# Nanobody design against a Lactobacillus helix-turn-helix protein

The target is a helix-turn-helix domain-containing protein from Lactobacillus.

Target sequence: MEAVEQANSLVSEAFELVYKDAKSKAPKLKNPMYGYFNKTKASVYLGISRTTFDVWLKKYQIPYTMIDGIRRYAKKDLDKFMEEHKR

Starting nanobody (numbered sequentially along the chain): QVQLVESGGGLVQAGGSLRLSCAASGRLSSDDAMGWFRRAPGKEREFVATITGRDGNTFYTDSVKGRFTISRDHAKNTVSLQMNSLRPEDTAVYYCAAESGDYGRLDEEDVDYWGQGTRVTVSA

Computed backbone of the complex, before any changes:
Amino acid sequence: MEAVEQANSLVSEAFELVYKDAKSKAPKLKNPMYGYFNKTKASVYLGISRTTFDVWLKKYQIPYTMIDGIRRYAKKDLDKFMEEHKR
Amino acid sequence: QVQLVESGGGLVQAGGSLRLSCAASGRLSSDDAMGWFRRAPGKEREFVATITGRDGNTFYTDSVKGRFTISRDHAKNTVSLQMNSLRPEDTAVYYCAAESGDYGRLDEEDVDYWGQGTRVTVSA
Repeated sequence: MEAVEQANSLVSEAFELVYKDAKSKAPKLKNPMYGYFNKTKASVYLGISRTTFDVWLKKYQIPYTMIDGIRRYAKKDLDKFMEEHKR
Repeated sequence: QVQLVESGGGLVQAGGSLRLSCAASGRLSSDDAMGWFRRAPGKEREFVATITGRDGNTFYTDSVKGRFTISRDHAKNTVSLQMNSLRPEDTAVYYCAAESGDYGRLDEEDVDYWGQGTRVTVSA
């Protein structure tokens, strides 16, 4: 077997082992910010400008969570909003 | 376009008081939130206080609760920060901030308009 093919096989195997290990050891989120956005990050996620996002907030009923005055937009709710406006 | 202009900064002894003002020029909606951030020497800018436009709800960082009071004059489109019982750790440049929408406390990344800042120095 050629050395290049053996090296490629070892790299592929190492990637799978790292992936499986990372998946099994994925840290629990202590801060639930993963999958929750401020307005700026939400607009980037949706692929629109902040101005457009602010207009949509006034025009549509985009859900948000507020805790201690802090507003967050869940990825799942943004995805549902976009799904509901498919043409 | 909105411009925010702060005033009222200066030098004060610990235990003293200052009142900061921020006037908005241009077409800032009375429904928009306004507030204050500060940056101490060598530190990142941090949230101080918010007042929402429609409901007038107020939010404060923990270190200033009971000492600072934010207020808003809708007719003049001006926000003020009354700072009492000042401490040396309150020394910072104070920035007026505004964000479109009336939903809650300001998030620095979502701020749409910043003032140039006014320096507050609290001596021991």

None of these binders has been made or assayed, so every structure and binding effect is a computed prediction.

## The CDR3 loop

What happens when Tyr103Trp gives the binder's CDR3 a larger aromatic side chain?

Prediction: The swap is tolerated, with about the same rank, and the starting design remains our baseline. Tyr103 rests against target Arg71, whereas tryptophan only grazes that residue and target Met66. The extra ring surface seems to find nothing useful to cover.

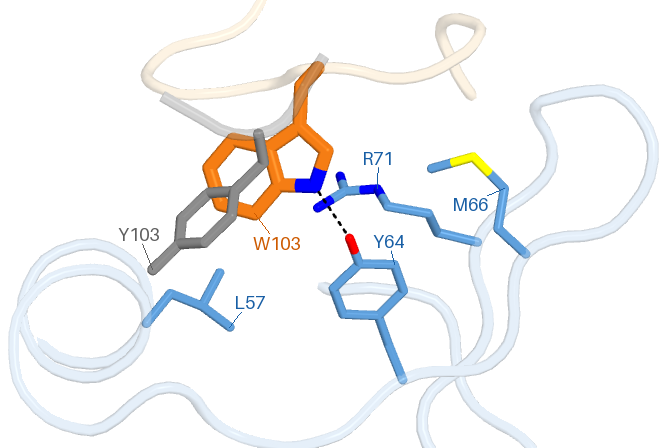
Tyr103Trp near target Met66 and Arg71, with the old side chain gray, the new one orange and target residues blue. Each close-up shows one of several predicted models, with close polar atoms joined by dashes; the text counts only contacts that most of the models share.

How does the binder respond to a charge reversal, Asp110Lys?

Prediction: Computed binding goes down sharply. Asp110 lies against target Asn38 and Lys39, hydrogen-bonds to the backbone of target Lys39 and Thr40 and to the Thr40 side chain, and holds target Arg50 through a salt bridge and a hydrogen bond from its own backbone. With lysine, no reliable complex emerges. A lysine side chain cannot accept those hydrogen bonds, and it probably repels Arg50.

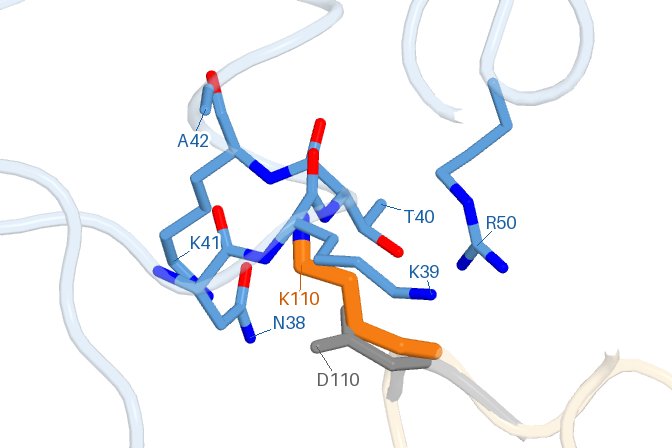
Asp110Lys overlaid on the baseline pose, with target Asn38, Lys39, Thr40 and Arg50.

And if Asp107Met trades another acid for a flexible, nonpolar side chain?

Prediction: This design ranks far worse. Binder Asp107 forms a salt bridge with target Arg72, which methionine cannot do. The variant cannot be placed on the target with confidence, suggesting that this charge pair helps anchor the loop.

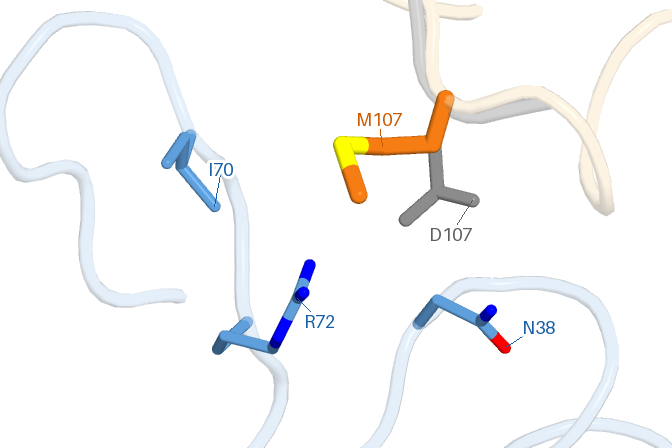
Asp107Met overlaid on the baseline pose, with target Asn38, Ile70 and Arg72.

What does an aromatic ring do in place of an acid, as in Glu99Tyr?

Prediction: The swap is expected to be very damaging. Binder Glu99 both leans on target Lys39 and pairs with its charge. Tyrosine could in principle lie along a lysine, but the variant has no dependable binding position, so the lost charge or the added bulk is probably responsible.

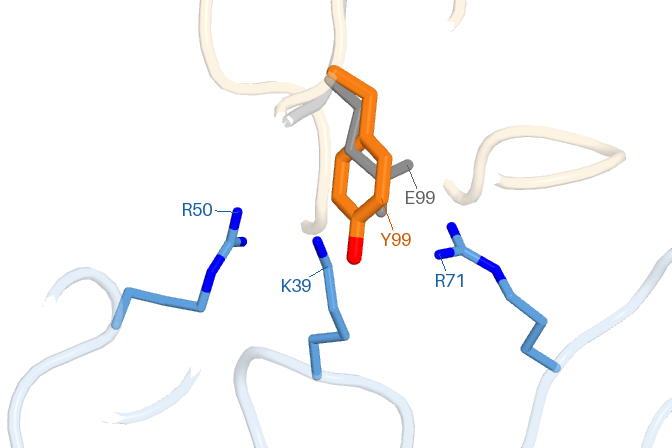
Glu99Tyr overlaid on the baseline pose, with target Lys39, Arg50 and Arg71.

## Beside target Arg71

Suppose Tyr103Gly removes a side chain altogether: which way does the design move?

Prediction: It ranks better and becomes the baseline. The tyrosine's packing against target Arg71 gives way to light contact with target Lys39, Gly69 and Arg71, while the backbone of binder Ser100 gains a hydrogen bond to target Arg50. Glycine may let the loop settle in a way that neither aromatic residue allows.

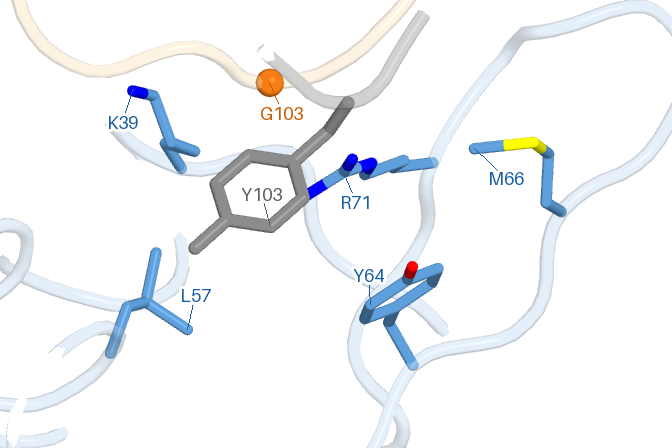
Tyr103Gly with target Lys39, Met66 and Arg71.

With Gly103 in place, what follows from Gly104Gln next door?

Prediction: Computed binding goes down. Gly104 only brushes target Gly69 and Arg71. Glutamine fits against target Met66 and Arg71, but the bond from binder Ser100 to target Arg50 disappears. The added contact may come at the cost of a loop shape that glycine permits.

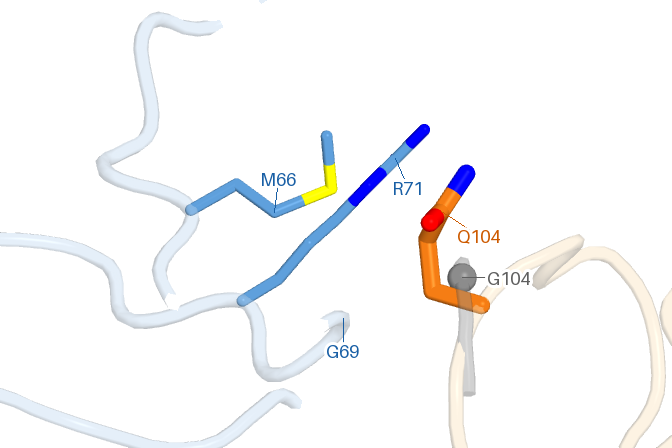
Gly104Gln with target Met66, Gly69 and Arg71.

## Around target Asn38 and Thr40

How does a neutral amide fare in Asp110Gln?

Prediction: The variant is expected to bind far worse. Glutamine can form hydrogen bonds, yet no trustworthy arrangement replaces the aspartate's network with target Lys39, Thr40 and Arg50. Polarity alone appears insufficient when the side chain is longer and uncharged.

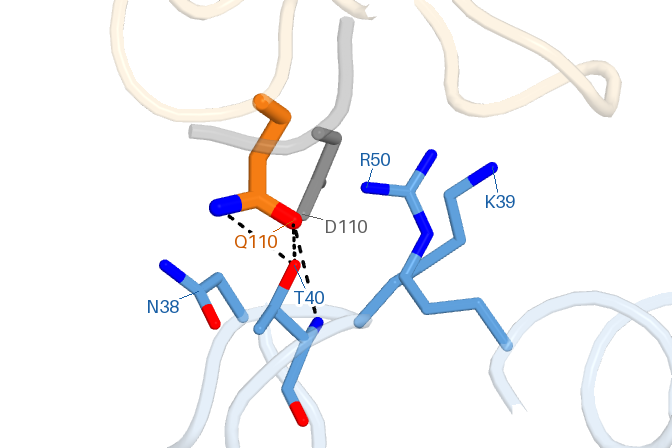
Asp110Gln with target Asn38, Lys39, Thr40 and Arg50.

What if Glu109Asp shortens the neighboring acid by one carbon?

Prediction: The rank hardly moves, and the baseline keeps Glu109. Both acids hydrogen-bond to target Asn38 and, through their backbone, to target Thr40. Aspartate gives up the packing against those residues and the salt bridge to target Lys41, so these contacts seem dispensable here.

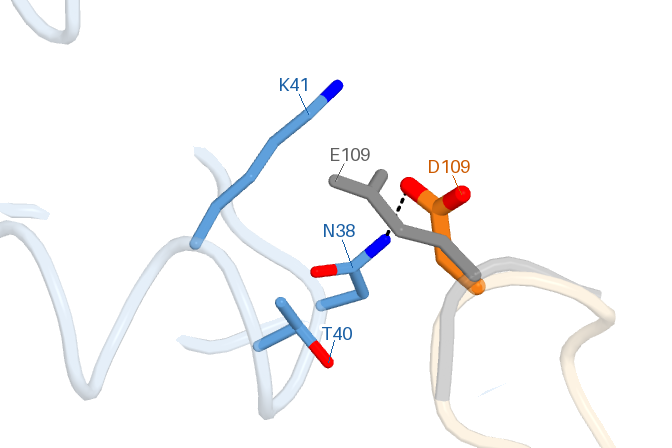
Glu109Asp with target Asn38, Thr40 and Lys41.

And what of lengthening an acid, with Asp107Glu?

Prediction: Computed binding stays about level, so Asp107 remains. Glutamate no longer nestles against target Asn38 but preserves the salt bridge to target Arg72. Elsewhere, binder Arg54 comes near the like charge of target Lys58. Set beside methionine, this step suggests that charge matters more than exact length at position 107.

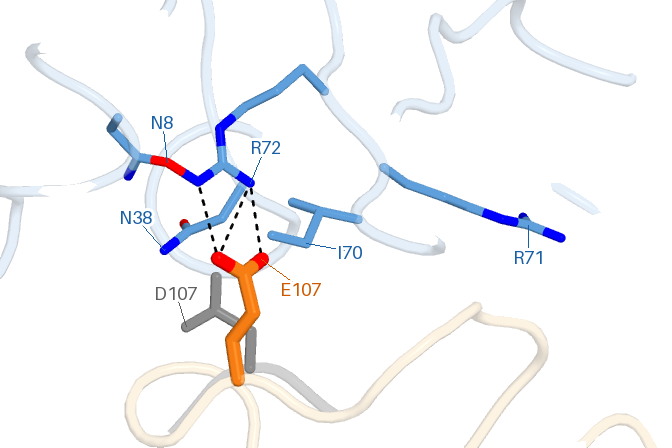
Asp107Glu with target Asn38, Ile70 and Arg72, the earlier binder overlaid on the new pose.

Where does a small hydroxyl side chain, from Glu109Ser, leave the design?

Prediction: It ranks worse. Serine keeps the same hydrogen bonds to target Asn38 and Thr40 as aspartate, and loses the same packing and salt bridge. Direct contacts therefore do not separate the two. A negative charge near target Lys41 may help even without a close ion pair.

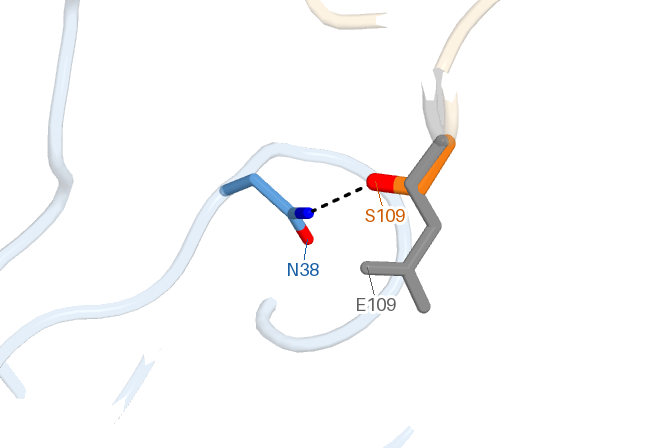
Glu109Ser with target Asn38, the earlier binder overlaid on the new pose.

What does Asp110His do by bringing in an imidazole ring?

Prediction: It greatly diminishes computed binding. The aspartate's bonds to target Lys39, Thr40 and Arg50 give way to an uncertain placement of the whole binder. Histidine is bulkier and mostly neutral, and like lysine and glutamine it lacks the compact carboxylate this site appears to need.

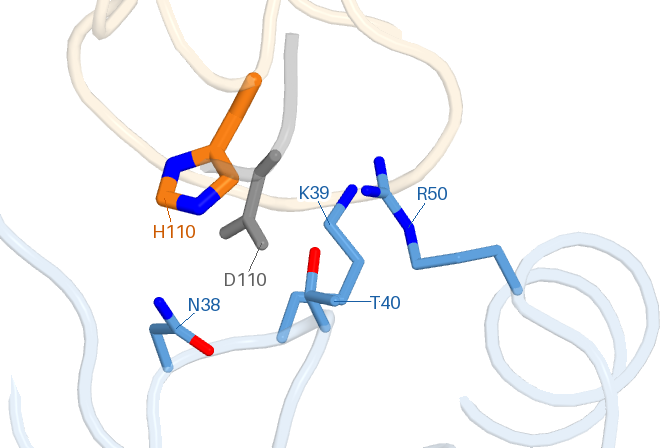
Asp110His with target Asn38, Lys39, Thr40 and Arg50.

How about Glu109Tyr, which carries a hydroxyl on a large ring?

Prediction: The design is expected to bind worse. Of the glutamate's contacts, only the backbone hydrogen bond to target Thr40 survives, and Phe59 in the binder's CDR2 stops resting on target Asp68. Both neutral replacements rank below the baseline, which again points to a preference for negative charge.

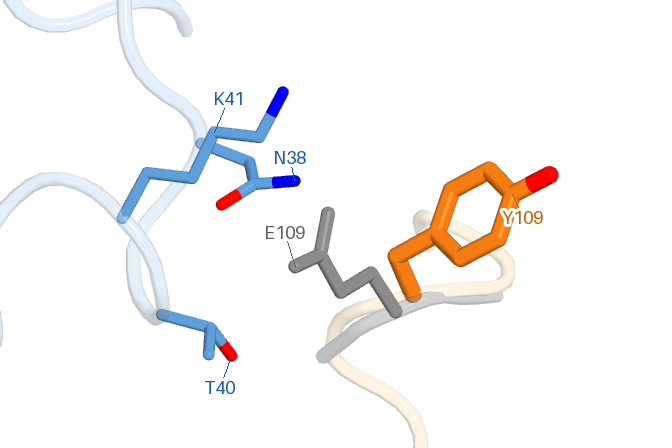
Glu109Tyr with target Asn38, Thr40 and Lys41.

## CDR3 from position 102 to 107

What happens when Asp102Gln turns a different acid into an amide?

Prediction: Computed binding goes up, and Gln102 joins Gly103 in the baseline. Old and new residues alike only skim target Lys39 and Arg71, but the binder shifts. Its Asp107 gains a hydrogen bond to target Asn38, while its Phe59 loses packing on target Asp68 and its Ser100 loses the bond to target Arg50.

The local contacts do not explain the gain, which may come from this repositioning. Evidently the bond between Ser100 and Arg50 is not required for a better rank.

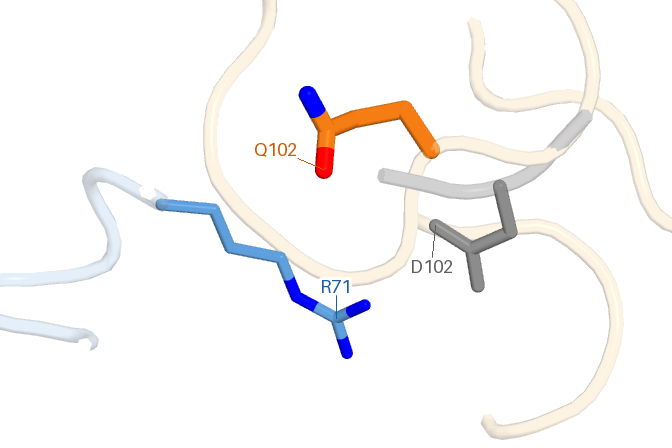
Asp102Gln with target Arg71, the earlier binder overlaid on the new pose.

On this baseline, what is the effect of Asp107Arg?

Prediction: The design ranks far worse. Asp107 now touches and hydrogen-bonds to target Asn38 as well as pairing with target Arg72. Arginine would set one positive charge against another, a likely reason why no convincing complex is found.

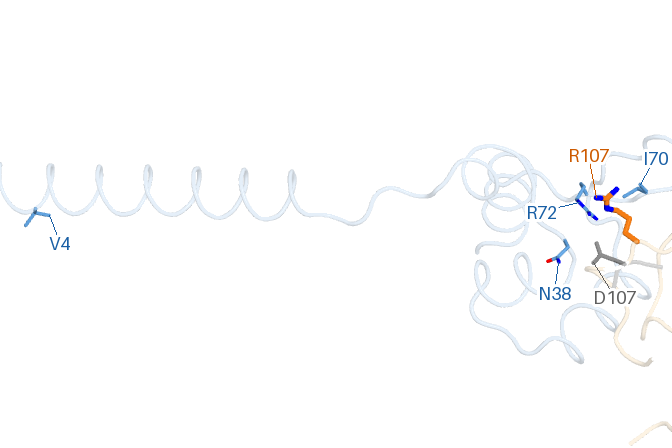
Asp107Arg with target Asn38, Ile70 and Arg72.

Which way does Gln102Tyr take us, with a ring replacing the amide?

Prediction: Computed binding falls. Where glutamine makes only glancing contact, tyrosine lies against target Leu57 and Lys58, and its backbone hydrogen-bonds to target Lys39. The binder shifts again, restoring its Phe59 contact with target Asp68 but breaking its Asp107 hydrogen bond to target Asn38. The new packing may draw the loop into a less favorable position.

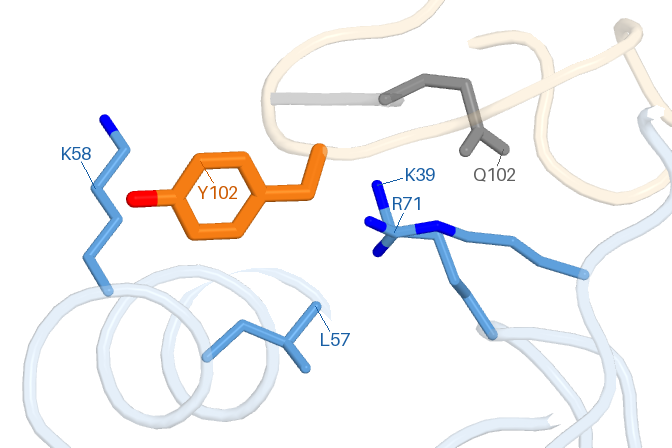
Gln102Tyr with target Lys39, Leu57, Lys58 and Arg71.

What comes of Leu106Lys, which exchanges a hydrophobic side chain for a charged one?

Prediction: The swap is expected to be severely damaging, and the binder's placement becomes unreliable. Leu106 has no consistent contact with the target, so lost contacts cannot explain this. Leucine may support the fold of CDR3, or lysine may bring unwelcome charge toward a basic surface.

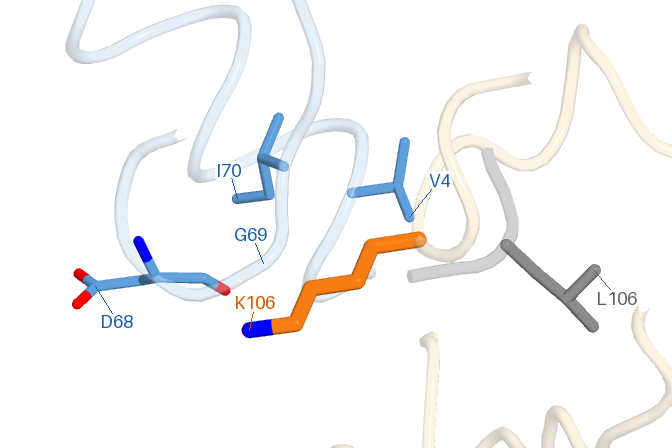
Leu106Lys overlaid on the baseline pose, with target Val4, Asp68, Gly69 and Ile70.

## The whole interface

The best design overall carries Asp102Gln/Tyr103Gly. It is predicted to bind better than the starting nanobody, and its interface is modelled with confidence.

Final sequence: QVQLVESGGGLVQAGGSLRLSCAASGRLSSDDAMGWFRRAPGKEREFVATITGRDGNTFYTDSVKGRFTISRDHAKNTVSLQMNSLRPEDTAVYYCAAESGQGGRLDEEDVDYWGQGTRVTVSA

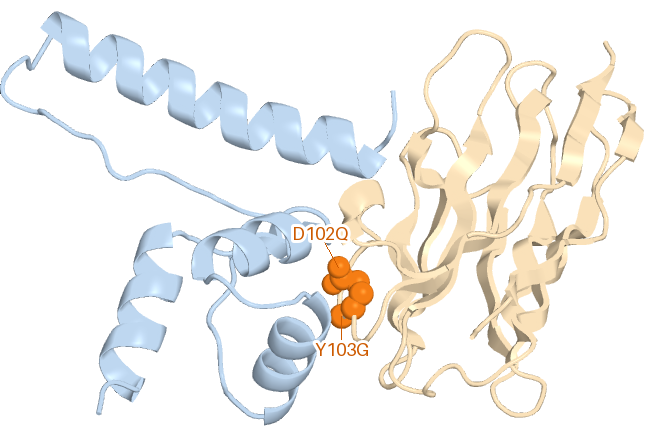
The final complex, with the target pale blue, the binder pale orange and Asp102Gln/Tyr103Gly marked by orange spheres.

So what does this target want from a binder? The predictions favor an acidic CDR3 matched to the target's lysines and arginines. Binder Asp110 engages target Lys39, Thr40 and Arg50, and none of the replacements tried comes close. Binder Glu99 pairs with target Lys39. Binder position 107, facing target Arg72, and position 109, near target Asn38 and Lys41, each accept either acid.

Other contacts persist but are never probed by a swap. Binder Arg105 bonds backbone to backbone with target Gly69 and lies against target Ile70, and binder Phe59 also rests on Gly69. The backbone of binder Ser100 bonds to target Lys39, and binder Asp112 forms a salt bridge with target Arg50.

Where the binder touches lightly or not at all, the predictions favor glutamine at 102, glycine at 103 and 104, and leucine at 106. They argue against neutral replacements at 99, 107, 109 and 110, against positive charge at 106, 107 and 110, and against adding bulk at 102 or 104 merely to touch more of the target.